The target is an SRPBCC domain-containing protein from Pseudomonadota.

Target sequence: MARMIETAVLIQAVPSRVWSVLMAFDAYPSWNPFIRSIAGEKRVGGKLEVVIALPGGKPQTFRPVVTEFVPERRFCWRGSLPIPGLFTGEHRFVLSAEGANTRFTQSEAFSGLLVPFVGGILVATERGFGAMNAELKAQVENR

Starting minibinder sequence: MTDKEKQKLLKAQFSEYVSLRSDIYDQDDVRDFNSFVDILFENKASRAVDVLIAVLKSEIRKLQ

In silico complex, binder last:
Amino acid sequence: MARMIETAVLIQAVPSRVWSVLMAFDAYPSWNPFIRSIAGEKRVGGKLEVVIALPGGKPQTFRPVVTEFVPERRFCWRGSLPIPGLFTGEHRFVLSAEGANTRFTQSEAFSGLLVPFVGGILVATERGFGAMNAELKAQVENR
Amino acid sequence: MTDKEKQKLLKAQFSEYVSLRSDIYDQDDVRDFNSFVDILFENKASRAVDVLIAVLKSEIRKLQ
């Protein structure tokens, strides 16, 4: 069982500028309403510590593993519940150049046994992505 | 069982499961699981909670 959430925003800056904001992990608490903090190794197989707040929810800590790291293009990670097959999330940041601008796509693929029972969480996650996308755009374009 | 009681049960069950499977799980797994449980309760995902309780009972029983 699988579901995917995908959001996008057009940012009036080249991919390298968007990427530099995304990679400035120490600054996330100052601007990111969804990923309240992020730390860890920026490489495939690297371990992250990510603090996420769904809209209206308390911040919660997760420790996913980086699955893709292509500078100025893709940064992806995967987290799973410990029991195999229950619930896996694959989070993706994708930057696509559009002239002098960047299309930033934030997506997550959810899979596992719990997916049919967590629809409200998926909706809240999509809202969180939207809020982050808007703040990233503002951060890049005004700073 | 109240939602508070289910939440405590589920977290206690997973902590017990990790102690029985310390060959592959550690306290970071417990913390991540607890974070997920908190999200389930904040979002009233009661069916997901019931599924998790049942799965953990089954997994623990297999180890005893």

The structures and binding effects described here are computed predictions, and none has been measured.

## Design 1

Carrying D to N at binder position 38, the modelled complex appears more stable than that of the parent, here the starting sequence. On helix 2, D38 only grazes target Q60, whereas N38 rests against it and forms a hydrogen bond. An amide can donate as well as accept hydrogen bonds, which may suit a glutamine partner, but contacts also shift elsewhere, so this bond need not be the cause. N38 is carried forward.

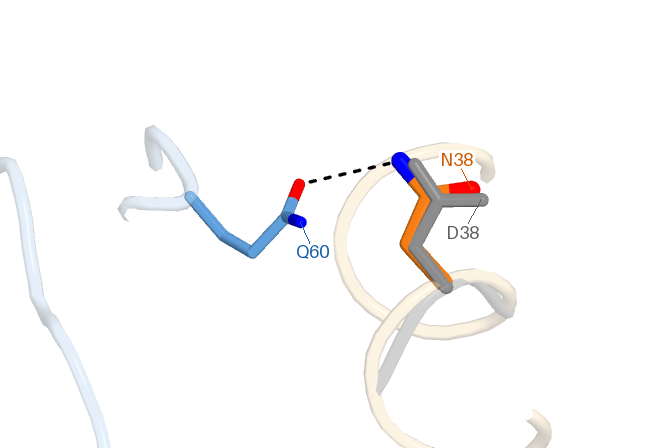
D to N at position 38 beside target Q60, with the old side chain in gray, the new one in orange and the target in blue. Dashes in these pictures mark polar contacts in a single prediction; a bond that most other predictions lack is treated as absent in the text.

## Design 2

With K to Y at position 11 and N to F at position 43, the design is predicted to bind more strongly than the parent. Position 11, on helix 1, makes no lasting target contact with either side chain. On helix 2, N43 touches only target I121, while F43 spans L54, G57, I121 and A124, and binder I39 now also reaches target L54. Covering this nonpolar patch is a plausible benefit, but the gain cannot be assigned to either change alone. Both are kept.

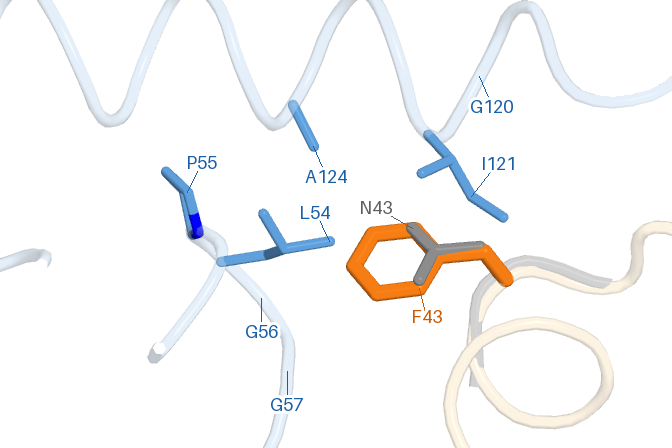
N to F at position 43, with target L54, P55, G56, G57, G120, I121 and A124.

## Design 3

Together, Q to R at position 7 and E to D at position 42 are expected to leave the stability of the complex about unchanged. Neither residue at position 7, on helix 1, engages the target. On helix 2, D42 keeps the hydrogen bond that E42 makes to the backbone of target K58, while its packing shifts from K58 to G57. The shorter acid seems able to do the same job. The parent is retained.

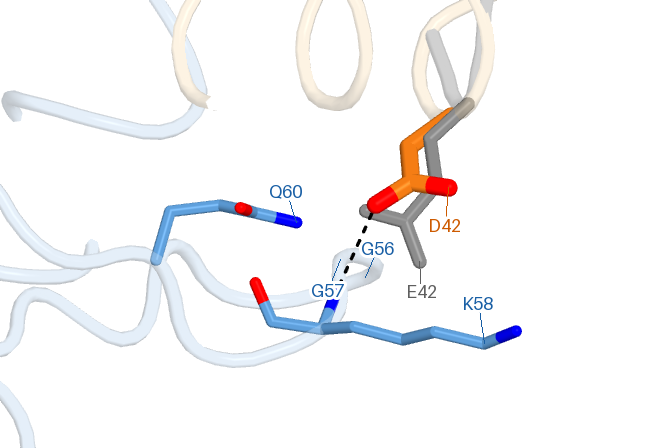
E to D at position 42, with target G56, G57, K58 and Q60.

## Design 4

Against the target, the variant with F to A at position 33 is predicted to perform better than the parent. F33, on helix 2, only brushes target L81, and A33 has similarly faint contact with L81 and P82. The new contacts arise on helix 1, where binder F14 meets target L81, and binder Y17 and V18 meet target P82.

Removing the ring may let helix 1 settle against this hydrophobic target loop. The gain comes even though binder Y25 loses its hydrogen bond to the backbone of target P82 and binder V55 parts from target I83 and L86. A33 joins Y11, N38 and F43 in the parent.

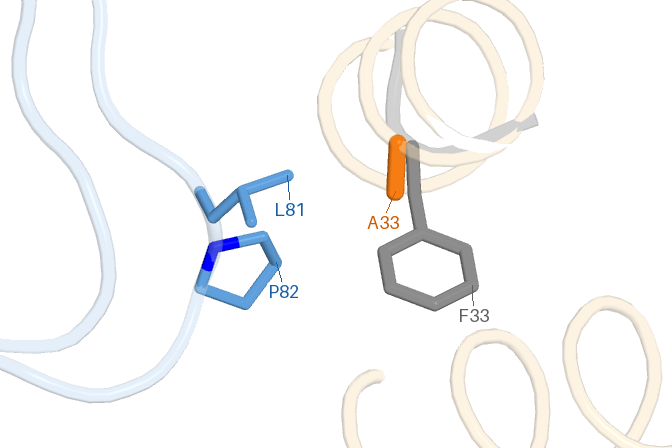
F to A at position 33, with target L81 and P82.

## Design 5

Carrying F to R at position 14 and L to Y at position 56, the modelled complex appears less stable than the parent's. Binder F14 lies against target L81 and P82, but R14 finds no steady partner. On helix 3, Y56 touches target I83 as L56 does. Losing the nonpolar contact at position 14 is the likelier cause, although a cost from the bulkier tyrosine cannot be excluded. Neither change is kept.

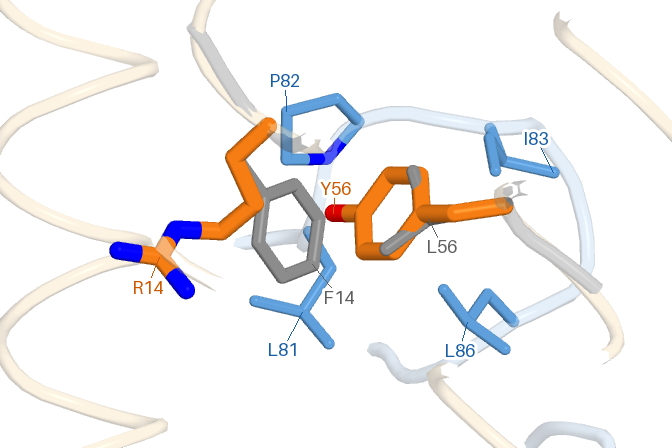
F to R at position 14 and L to Y at position 56, with target L81, P82, I83 and L86.

## Design 6

With E to Q at position 42, the design is predicted to bind much as the parent does. Both side chains lie along target G57 and K58 and hydrogen bond to the K58 backbone. Such a bond needs no formal charge, which may explain why the amide serves as well as the acid despite the nearby lysine. The parent keeps E42.

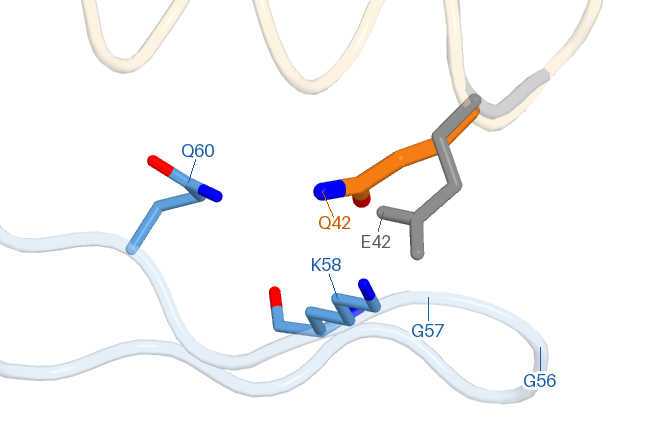
E to Q at position 42, with target G56, G57, K58 and Q60.

## Design 7

Combining Y to V at position 25 with D to Q at position 32 is expected to weaken the complex. In the binder loop after helix 1, V25 still touches target P82 but lacks the hydrogen bond that Y25 makes to the backbone of target I83. On helix 2, Q32 preserves the contacts of D32 with target F62 and R63, including the backbone hydrogen bond, and adds a bond to the backbone of target S80. It gives up the salt bridge to R63, however.

Either the lost charge pair or the lost tyrosine bond could account for the decline, and this design does not separate them. Both changes are discarded.

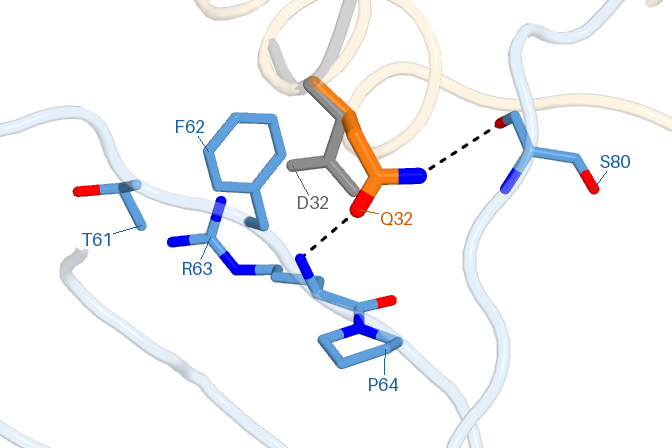
D to Q at position 32, with target T61, F62, R63, P64 and S80.

## Design 8

The variant with V to T at position 51 performs on par with the parent in the predictions. V51, on helix 3, sits against target L114 and F117, and T51 touches both as well as L113. Threonine shares the branched shape of valine, which probably preserves the fit despite the added hydroxyl. V51 stays.

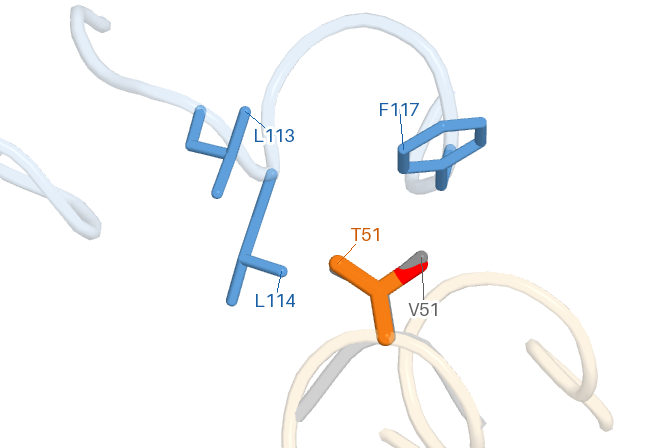
V to T at position 51, with target L113, L114 and F117.

## Design 9

Carrying F to Y at position 43, the computed complex appears as stable as the parent's. The ring still covers target L54, I121 and A124, and Y43 adds a hydrogen bond to the backbone of target P55. Its contact with target G57 lapses, as does that between binder I39 and target L54. These differences may cancel, or may simply matter little. The parent keeps F43.

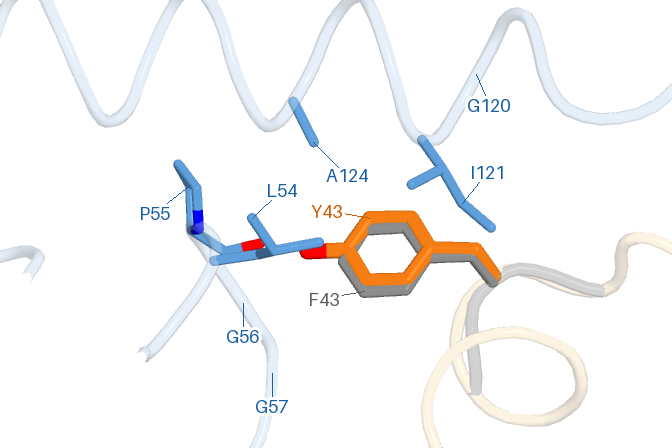
F to Y at position 43, with target L54, P55, G56, G57, G120, I121 and A124.

## Design 10

With D to Y at position 29 and S to L at position 35, the design is predicted to be a far weaker binder than the parent. Both positions lie on helix 2. Y29 leans on target P82, which D29 scarcely reaches. S35 fits against target Q60 and F62 and hydrogen bonds to the backbone of T61, whereas L35 touches Q60 and T61 but loses both the bond and the F62 contact.

Nearby, binder D28 parts from target K47, binder D32 parts from target F62, and binder N38 loses its hydrogen bond to target Q60. This pattern suggests that leucine is too large for the gap between the helix and the target strand, although Y29 may share the blame. Neither change is kept.

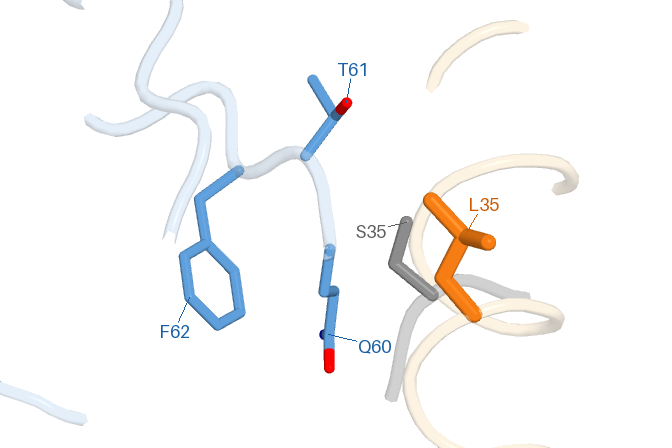
S to L at position 35, with target Q60, T61 and F62.

## Design 11

K to E at position 8 and L to K at position 20 are together expected to have little effect on the complex. Both positions are on helix 1 and have no persistent target contact before or after, which probably explains why their altered charge is tolerated. The parent is retained.

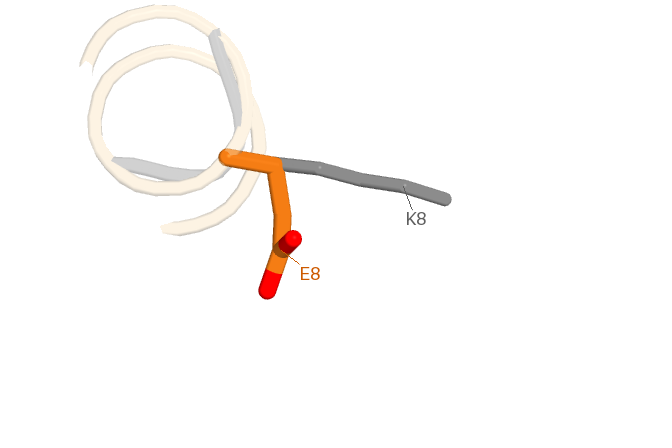
K to E at position 8, with no target residue close enough to be drawn.

## Design 12

Against the target, the variant with F to V at position 43 is predicted to match the parent. V43 touches only target G120, giving up the ring's contacts with L54, G57, I121 and A124, while binder F36 now reaches target I121. That shift may compensate in part. A large ring thus seems unnecessary here, which argues against crediting it alone for the gain in design 2. F43 stays.

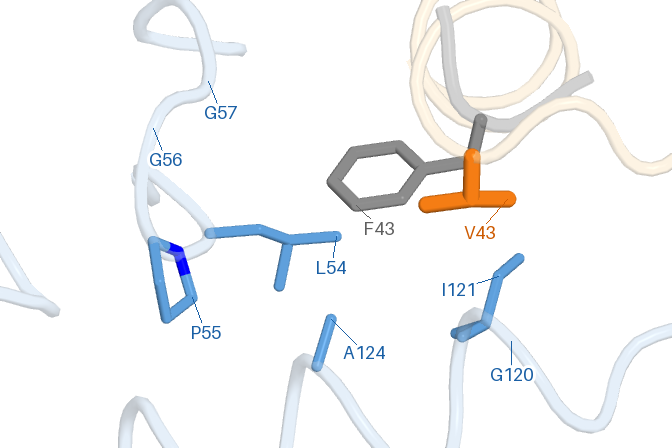
F to V at position 43, with target L54, P55, G56, G57, G120, I121 and A124.

## Design 13

Carrying F to W at position 36, the modelled complex appears about as stable as the parent's. F36 projects from helix 2 into a hydrophobic cluster of target L81, F87 and L114. W36 keeps L81 and F87 and exchanges L114 for F62. The site seems to accommodate either aromatic side chain without rewarding the larger one. The parent keeps F36.

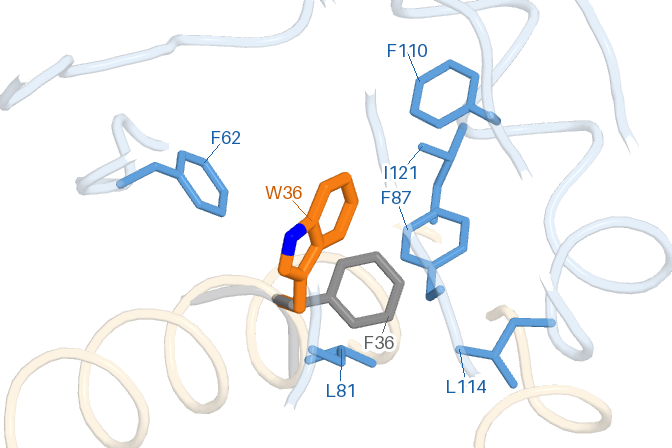
F to W at position 36, with target F62, L81, F87, F110, L114 and I121.

## Design 14

With N to D at position 38, predicted binding is about the same as the parent's. This reverses design 1: the hydrogen bond to target Q60 disappears, and only a glancing contact remains. The contacts do not explain why the earlier gain has no matching loss. Any advantage of asparagine may be small, or may depend on the rest of the sequence, which has since changed. N38 stays.

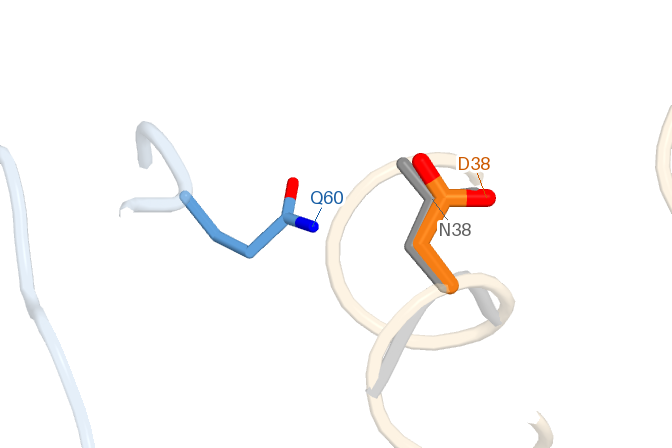
N to D at position 38, with target Q60.

## Design 15

Pairing K to E at position 8 with R to K at position 31 is expected neither to strengthen nor to weaken the complex. Position 8 again makes no steady target contact. On helix 2, R31 places its positive charge close to target R63, and K31 still touches R63 without that close approach of like charges. Any relief may be minor, or offset by the lost contact between binder D28 and target K47. The parent is retained.

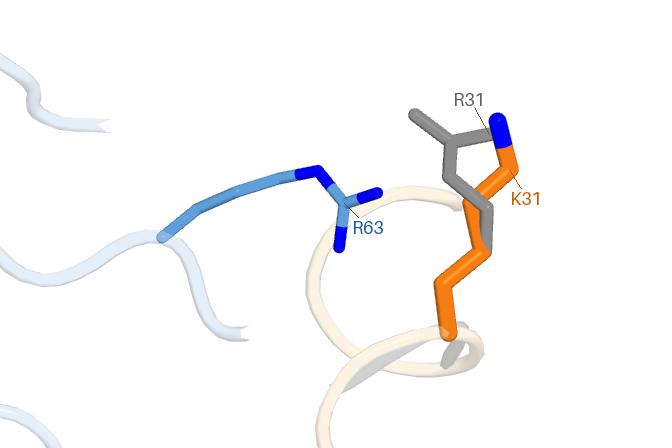
R to K at position 31, with target R63.

## Design 16

The variant with F to T at position 43 is computed to perform on par with the parent. Of the ring's target partners, T43 keeps only I121. Binder I39 loses target L54, while binder F36 gains target I121, as it does with valine at position 43. The extent of contact at this position again seems to matter little. The change is not kept.

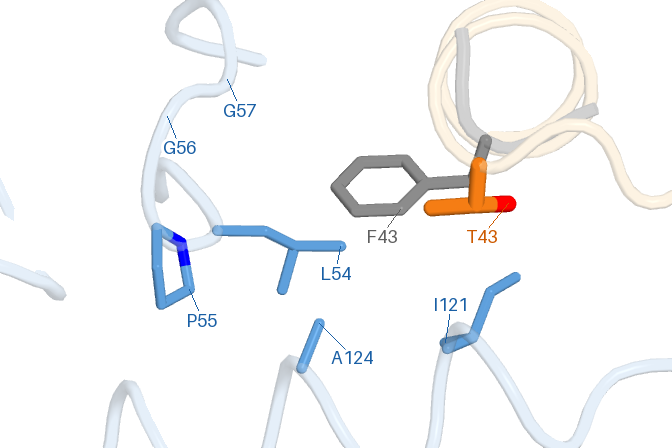
F to T at position 43, with target L54, P55, G56, G57, I121 and A124.

## Final design and target preferences

The best design overall is design 4, which is predicted to bind far better than the start. It carries K to Y at position 11, F to A at position 33, D to N at position 38 and N to F at position 43, and its interface is modelled with confidence.

Final sequence: MTDKEKQKLLYAQFSEYVSLRSDIYDQDDVRDANSFVNILFEFKASRAVDVLIAVLKSEIRKLQ

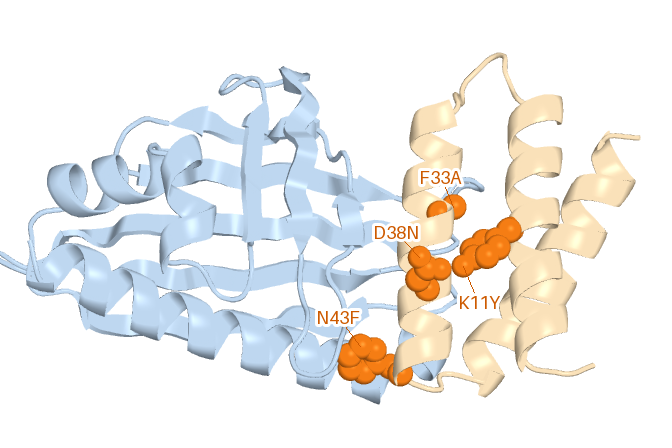
The whole final complex, with the target in pale blue, the binder in pale orange and the side chains that differ from the start as orange spheres.

The predictions favor a binder that covers the target's hydrophobic surface with nonpolar side chains. Binder F14, Y17, V18, Y25 and L56 surround the target loop from L81 to I83, and alanine is preferred to phenylalanine at nearby binder position 33. An aromatic residue at position 36, either F or W, meets target L81 and F87. Binder I39 lies against target L54, F62 and I121, while binder A48, V51 and L52 cover the patch around target L114 and F117.

Along the target stretch from Q60 to R63, the favored binder offers polar partners: acidic D28 and D32 form salt bridges with target R63, and the small S35 bonds to the backbone of target T61. Asparagine at position 38 does at least as well as aspartate. There is latitude at position 42 (E, D or Q), position 43 (F, Y, V or T), position 51 (V or T) and position 31 (R or K).

The predictions argue against a charged residue at position 14, against losing Y25 together with the charge at position 32, and most strongly against a bulky residue at position 35, although each warning rests on a design with two changes.